Engineer: The site on this target, a bacterial polymerase nucleotidyl transferase domain-containing protein, mixes exposed aromatic rings with charges of both signs. How does a 94-residue minibinder cover the greasy parts without stranding a charge?

The target sequence: MIELKALLKQRFSEEIEKVILYGSRVIGDADEYSDYDILIVLKHDYDWQYKYLIQDVCWEIDYKYDVLTDVKIISLKELHSLRGKQPYIQNALENGVLI

The starting binder: SKEEIKRLKRILRILKNGYRELKEDVLAENGSIDEEDEKEILSEFKERIEWLLSGGINLSKKEIELLKKVFKKFPVTSLKSLEEAIEYLEKLAQ

Predicted starting complex, target first:
Amino acid sequence: MIELKALLKQRFSEEIEKVILYGSRVIGDADEYSDYDILIVLKHDYDWQYKYLIQDVCWEIDYKYDVLTDVKIISLKELHSLRGKQPYIQNALENGVLI
Amino acid sequence: SKEEIKRLKRILRILKNGYRELKEDVLAENGSIDEEDEKEILSEFKERIEWLLSGGINLSKKEIELLKKVFKKFPVTSLKSLEEAIEYLEKLAQ
Repeated sequence: MIELKALLKQRFSEEIEKVILYGSRVIGDADEYSDYDILIVLKHDYDWQYKYLIQDVCWEIDYKYDVLTDVKIISLKELHSLRGKQPYIQNALENGVLI
Repeated sequence: SKEEIKRLKRILRILKNGYRELKEDVLAENGSIDEEDEKEILSEFKERIEWLLSGGINLSKKEIELLKKVFKKFPVTSLKSLEEAIEYLEKLAQ
């Protein structure tokens, strides 16, 4: 996961507020084939094309290290809206590991 | 093959995420999806597919062929057809 953060920072550094690992990999329930649940918080609003570009970087890590990332993207503005109140967002913010 | 499964999962995630986002935006705005909303979702989904096929992200030749094959089998003409396309990919990726 250190390489994922570095690659995201290299390509999107000014846009990324934080990157959070959450879910089974943090709780310790994960097996060898479990997904890496990743929440990416962006400083600014985004369009759907920008989301695909970010997700594509995550897929580069998937290919290189033979892992499965499940990537969710939310802006700071959305965190203060109903989208930010969703259970998986709150779990990531409360129990996730900043990477 | 392992690489083949990875391509299936990449395309599956792209389609599922796009479909879910478009539906959620309409539901948040209107509370339901009527016939005109369905046409808008289909139109925007087609735009995303065309962008992907034109090199919007760096898809491999095999991934582009998979995407074309899926929508040749399940044309973007209804929300049901999109759901069938997603289900087809989910079945193949298992």

Analyst: Its first helix runs along the target's Tyr63, Trp59 and Tyr52, forming salt bridges on the way, while its second rests against the target's Trp48 and Tyr52. Every structure and outcome here is computed, not measured. Each design is compared with the reference, meaning the best so far.

Engineer: Does Glu21Ile retain, exceed or fall short of the starting binder's binding?

Analyst: It is predicted to fall short. Binder Glu21, in the first helix, lies against target Lys51 and forms a salt bridge with it. Isoleucine cannot pair with that charge, which may be why the variant has no reliable placement on the target.

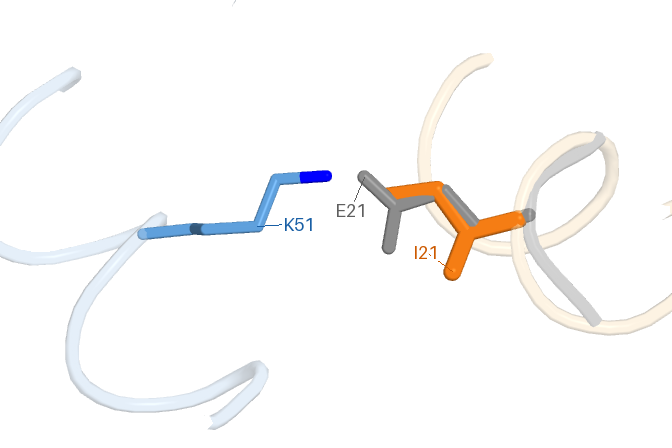
Glu21Ile laid onto the earlier pose beside target Lys51, with the old side chain gray, the new one orange and target residues blue. These views use one predicted model apiece and draw its polar contacts as dashes; the discussion ignores those that don't recur across predictions.

Engineer: Would you expect Glu24Tyr to help the binder engage?

Analyst: No, predicted engagement seems unaffected. Glu24, further along the first helix, only grazes target Arg83. Tyrosine hydrogen-bonds to the backbone of target Leu82 and packs against Gln86, but contacts elsewhere are both gained and lost, perhaps cancelling any benefit. The reference stays.

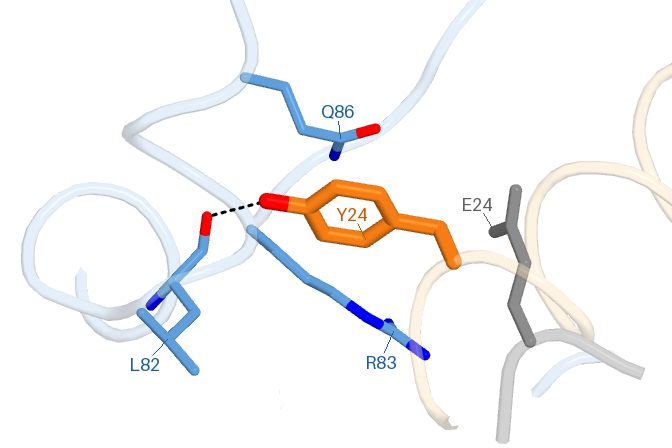
Glu24Tyr with target Leu82, Arg83 and Gln86.

Engineer: Judge Gly18Ser/Glu21Lys/Glu63Lys: does binding drop?

Analyst: Yes, modelled binding drops, and the pose becomes uncertain. Binder Gly18 skims target Tyr52, and binder Glu63, in the third helix, has no lasting contact. Lys21 would put a positive charge beside target Lys51, a plausible cause, though the replacements cannot be separated here.

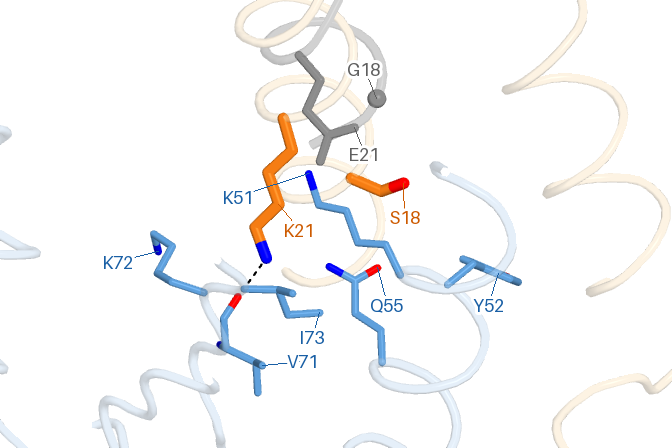
Glu21Lys and Gly18Ser near target Lys51, Tyr52 and Gln55.

Engineer: Val26Ile/Arg48Ile/Trp51Phe: keep or toss?

Analyst: Toss; predicted binding worsens, with no dependable pose. Binder Val26 sits away from the contacts, but in the second helix Arg48 and Trp51 both cover target Trp48 and Tyr52, with Trp51 also meeting target Gln49. Smaller side chains may leave those rings less well covered, though none can be blamed individually.

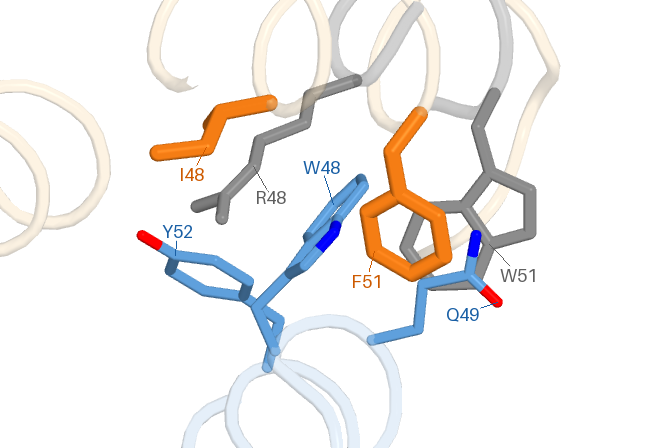
Trp51Phe and Arg48Ile with target Trp48, Gln49 and Tyr52.

Engineer: How does Arg13Lys alter recognition of the target?

Analyst: Computed recognition improves. Arg13, in the first helix, packs on target Trp59 and Thr69 and hydrogen-bonds to the Thr69 backbone. Lysine keeps that bond, adds another to Thr69 and forms a salt bridge with target Asp62. Its compact charged tip seems to fit between these partners better than arginine's broad one. This design becomes the reference.

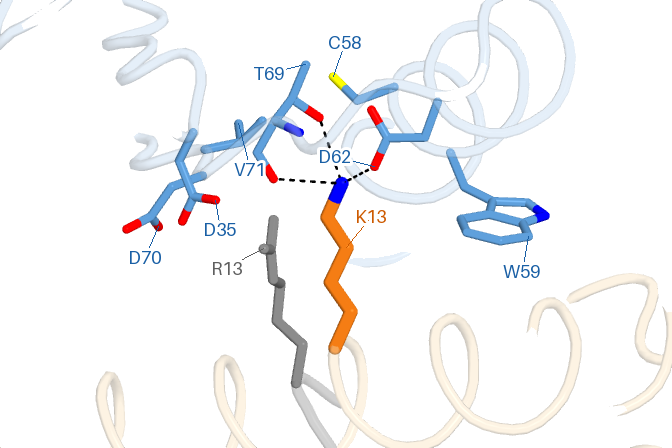
Arg13Lys among target Trp59, Asp62 and Thr69.

Engineer: How does Arg20Glu/Glu21Ala/Ala28Ser stack up against the new reference?

Analyst: Behind it in predicted binding, without a settled pose. Binder Arg20 pairs with target Asp70, despite lying close to the positive Lys72. Binder Glu21 pairs with target Lys51 and hydrogen-bonds to Gln55, while binder Ala28 just brushes target Leu82. Giving up both salt bridges could explain the decline, but their shares are unknown.

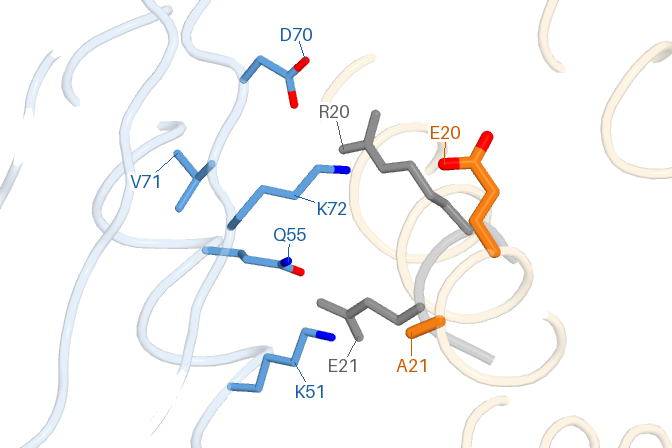
Arg20Glu and Glu21Ala with target Lys51, Gln55, Asp70 and Lys72.

Engineer: Does Arg10Tyr/Glu47Trp/Ile57Tyr match the reference's binding, exceed it or fall short?

Analyst: It falls far short in the prediction, and no clear arrangement emerges. In the reference, binder Arg10 pairs with target Asp56 and lies on Trp59, binder Glu47 rests on target Trp48, and the binder's loop residue Ile57 meets target Tyr52. The new rings remove charges and may crowd these surfaces, with no single culprit identifiable.

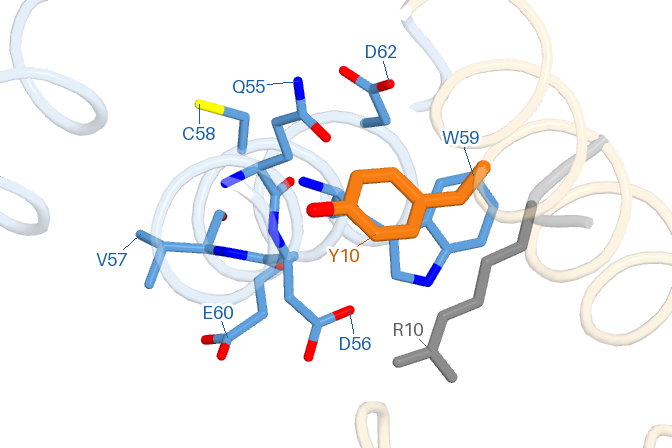
Arg10Tyr laid onto the earlier pose near target Asp56 and Trp59.

Engineer: Should Lys6Arg help engagement?

Analyst: No, modelled engagement is about the same. Lys6, early in the first helix, packs against target Tyr63. Arginine reaches target Trp59 as well, but binder Glu3 loses its hydrogen bond to Tyr63. It looks like an even trade, and the reference keeps lysine.

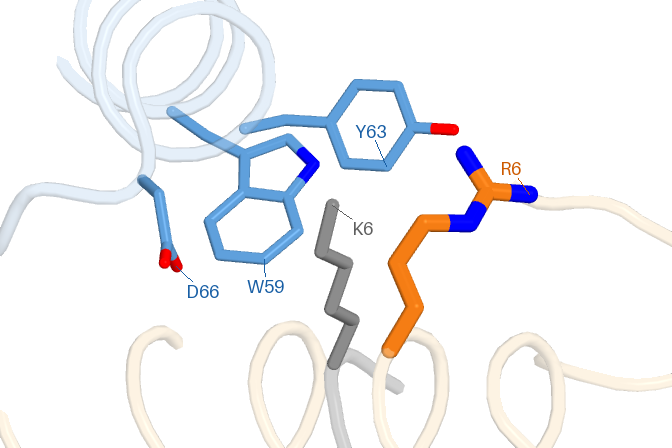
Lys6Arg with target Trp59, Tyr63 and Asp66.

Engineer: Does binding drop with Ala28Glu/Ile49Val/Trp51Phe?

Analyst: Yes, it is predicted to drop, leaving the placement in doubt. Binder Ala28 is at the fringe near target Leu82, and binder Ile49 has no consistent target contact. Trp51Phe again shrinks the ring covering target Trp48, Gln49 and Tyr52. Its presence in both weaker designs is suggestive, but it has company each time.

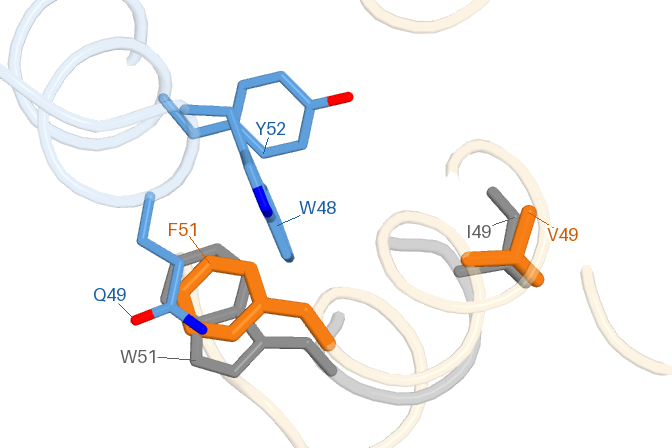
Trp51Phe and Ile49Val near target Trp48, Gln49 and Tyr52.

Engineer: Keep or toss Arg10Ile?

Analyst: Toss; computed binding worsens sharply, and no trustworthy pose remains. Binder Arg10 offers a long stem for target Trp59 and a positive tip for target Asp56. Isoleucine has neither the reach nor the charge. The tyrosine tried here also lacks the charge, consistent with this spot preferring arginine's combination.

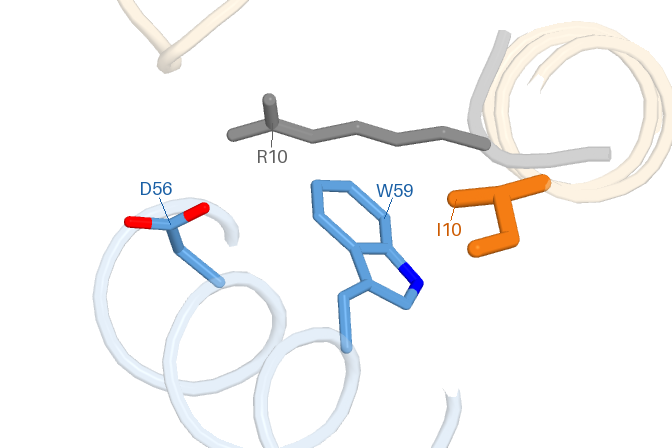
Arg10Ile with target Asp56 and Trp59.

Engineer: What does Lys6Phe do to recognition?

Analyst: Predicted recognition becomes far worse. Binder Lys6 lies against target Tyr63, so another ring might seem a natural partner, yet the variant has no convincing pose. Since arginine is tolerated, a rigid hydrophobic ring may fit poorly near target Asp62 and Asp66, though the contacts cannot confirm this.

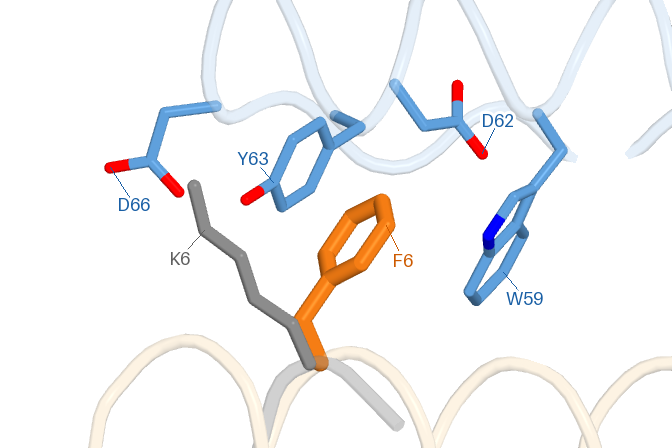
Lys6Phe with target Trp59, Asp62, Tyr63 and Asp66.

Engineer: Where does Glu47Ala stand against the reference?

Analyst: Behind it in modelled binding. Glu47, in the second helix, packs against target Trp48, whereas alanine hardly reaches that ring. Charged side chains have hydrocarbon stems too, and losing that cover probably accounts for the cost.

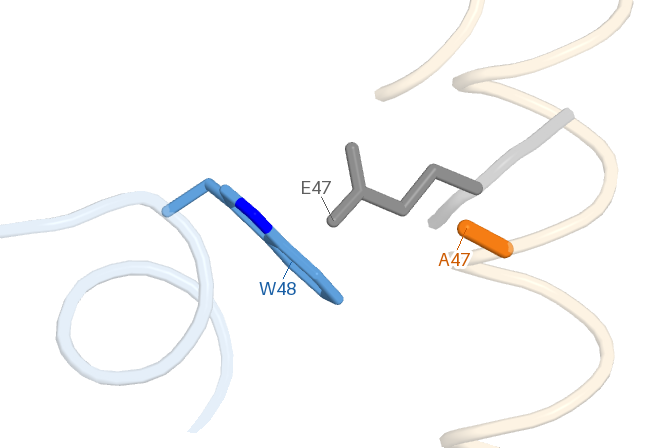
Glu47Ala beside target Trp48.

Engineer: Is binding retained, raised or lowered by Lys6Ser?

Analyst: It is predicted to be retained. Serine still touches target Tyr63. Binder Glu3 loses its hydrogen bond to that residue, while binder Asn17 gains contact with target Gln55. Position 6 apparently needs neither charge nor length, so lost charge alone cannot explain the phenylalanine result. The reference is unchanged.

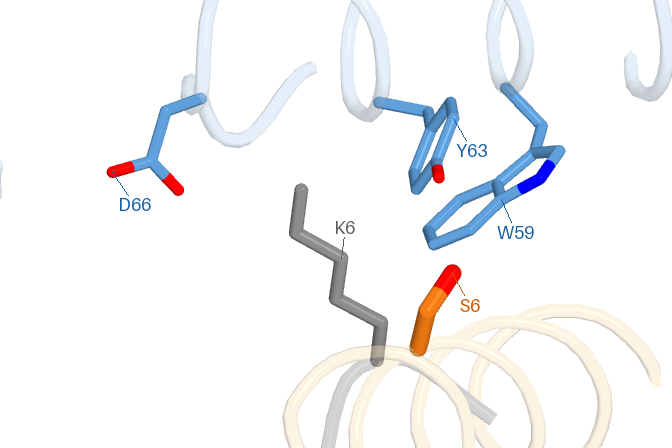
Lys6Ser with target Trp59, Tyr63 and Asp66.

Engineer: Would Lys9Leu help the binder engage?

Analyst: No, it is expected to hinder engagement. Lys9, in the first helix, makes only glancing contact with target Leu68, yet with leucine there the complex has no well-defined pose. So faint a contact does not explain the result.

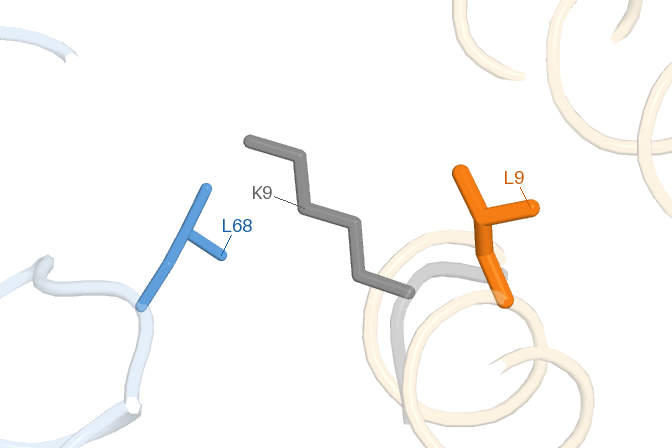
Lys9Leu laid onto the earlier pose near target Leu68.

Engineer: Judge Arg48Met: is there a drop in binding?

Analyst: Yes, a large predicted drop, with the pose unresolved. Binder Arg48 lies against target Trp48 and Tyr52. Methionine is long and flexible, but like the isoleucine tried earlier it lacks arginine's flat, positive end group. That group can stack on aromatic rings and donate hydrogen bonds, so greasy bulk seems a poor substitute.

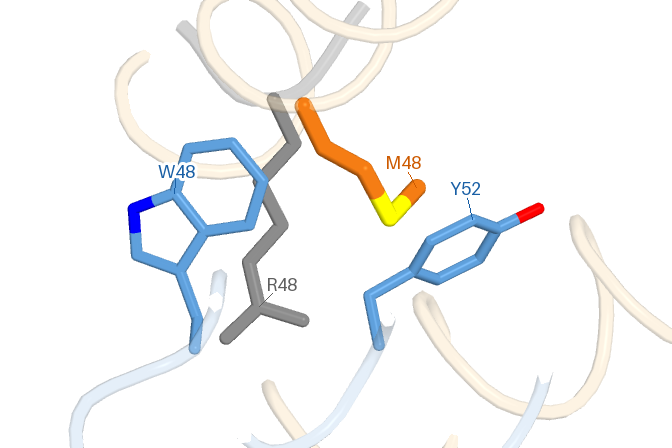
Arg48Met with target Trp48 and Tyr52.

Engineer: Glu24Arg: keep or toss?

Analyst: Toss; modelled binding worsens. In this reference, binder Glu24 lightly touches target Gln86 and Tyr88. Arginine brings its positive charge close to target Arg83. Since neutral tyrosine is tolerated here, repulsion is a likelier explanation than the missing acid.

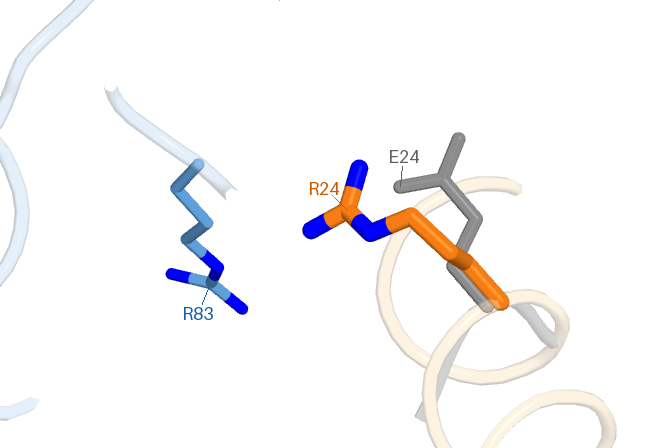
Glu24Arg beside target Arg83, with the old binder laid onto the new pose.

Engineer: How does Asn17Phe change recognition?

Analyst: Recognition improves in the prediction. Asn17, midway along the first helix, scarcely reaches target Gln55 and Val71. Phenylalanine packs against target Lys51, Tyr52, Gln55 and Ile73, apparently filling an underused hollow. Binder Lys9 and Lys13 also gain contact with target Trp59, although binder Glu3 loses its bond to target Tyr63 and binder Glu21 loses its packing on target Lys51. This is the new reference, carrying Arg13Lys/Asn17Phe.

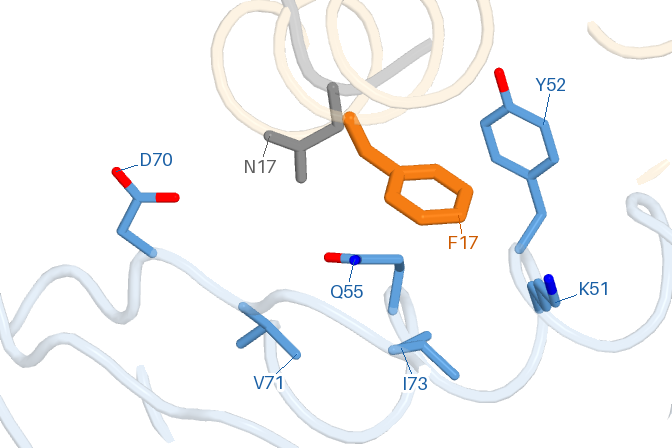
Asn17Phe among target Lys51, Tyr52, Gln55 and Ile73.

Engineer: How does Lys6Arg/Glu21Asp/Ala28Leu compare with that reference?

Analyst: Far ahead in predicted binding, so all three replacements carry forward. Binder Arg6 packs on target Trp59 and Tyr63, as lysine does in this reference, but without its backbone hydrogen bond to Tyr63. Binder Asp21 preserves the salt bridge to target Lys51. Binder Leu28 keeps alanine's contacts with target Leu82 and Arg83 and extends to Gln86, to which binder Glu24 now hydrogen-bonds. Fuller coverage of that edge may help, but no replacement can take sole credit, and Lys6Arg alone is neutral in the earlier background.

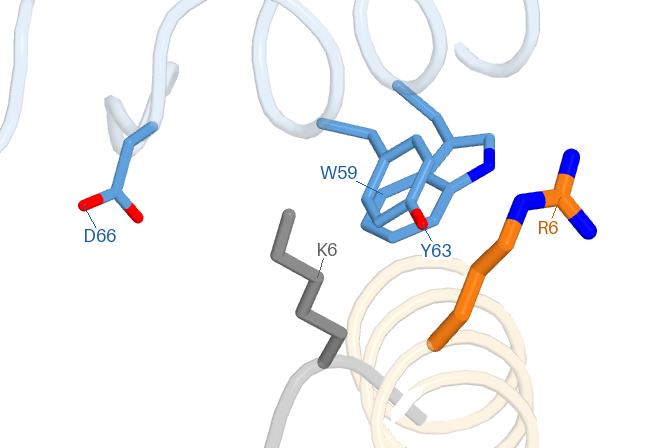
Lys6Arg with target Trp59, Tyr63 and Asp66.

Engineer: Which design is best overall?

Analyst: That last one, Lys6Arg/Arg13Lys/Asn17Phe/Glu21Asp/Ala28Leu. It is predicted to bind far better than the start, with a confidently modelled interface.

Its sequence: SKEEIRRLKRILKILKFGYRDLKEDVLLENGSIDEEDEKEILSEFKERIEWLLSGGINLSKKEIELLKKVFKKFPVTSLKSLEEAIEYLEKLAQ

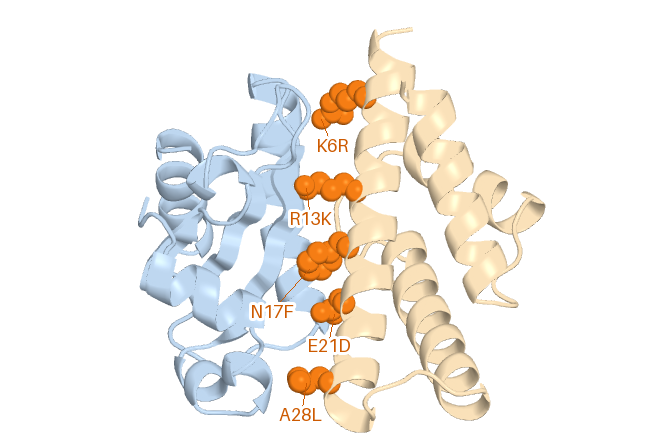
The whole final complex, with the target pale blue, the binder pale orange and side chains that differ from the start as orange spheres.

Engineer: So what does this target want from a binder?

Analyst: The predictions favor a first helix whose charges complement the target's: Arg10 for target Asp56 and Trp59, Lys13 for target Asp62 and Thr69, and an acid at 21 for target Lys51. Between them, Phe17 fills the space beside target Tyr52 and Ile73. In the final model, binder Arg20 also pairs with target Asp70, binder Glu24 and Asp25 meet target Arg83, and binder Leu28 covers target Leu82, though their separate contributions are less certain.

On the second helix, they favor Arg48 and the stem of Glu47 against the target's aromatic patch around Trp48 and Tyr52, and more tentatively the full ring of Trp51.

They disfavor hydrophobic replacements for the binder's charged residues at 9, 10, 21 and 48, trimming 47 to alanine, and a positive charge at 24. Position 6 accepts lysine, arginine or serine, but phenylalanine is best avoided there. Added hydrophobic bulk appears most useful where it fills space and leaves the charge pairs intact.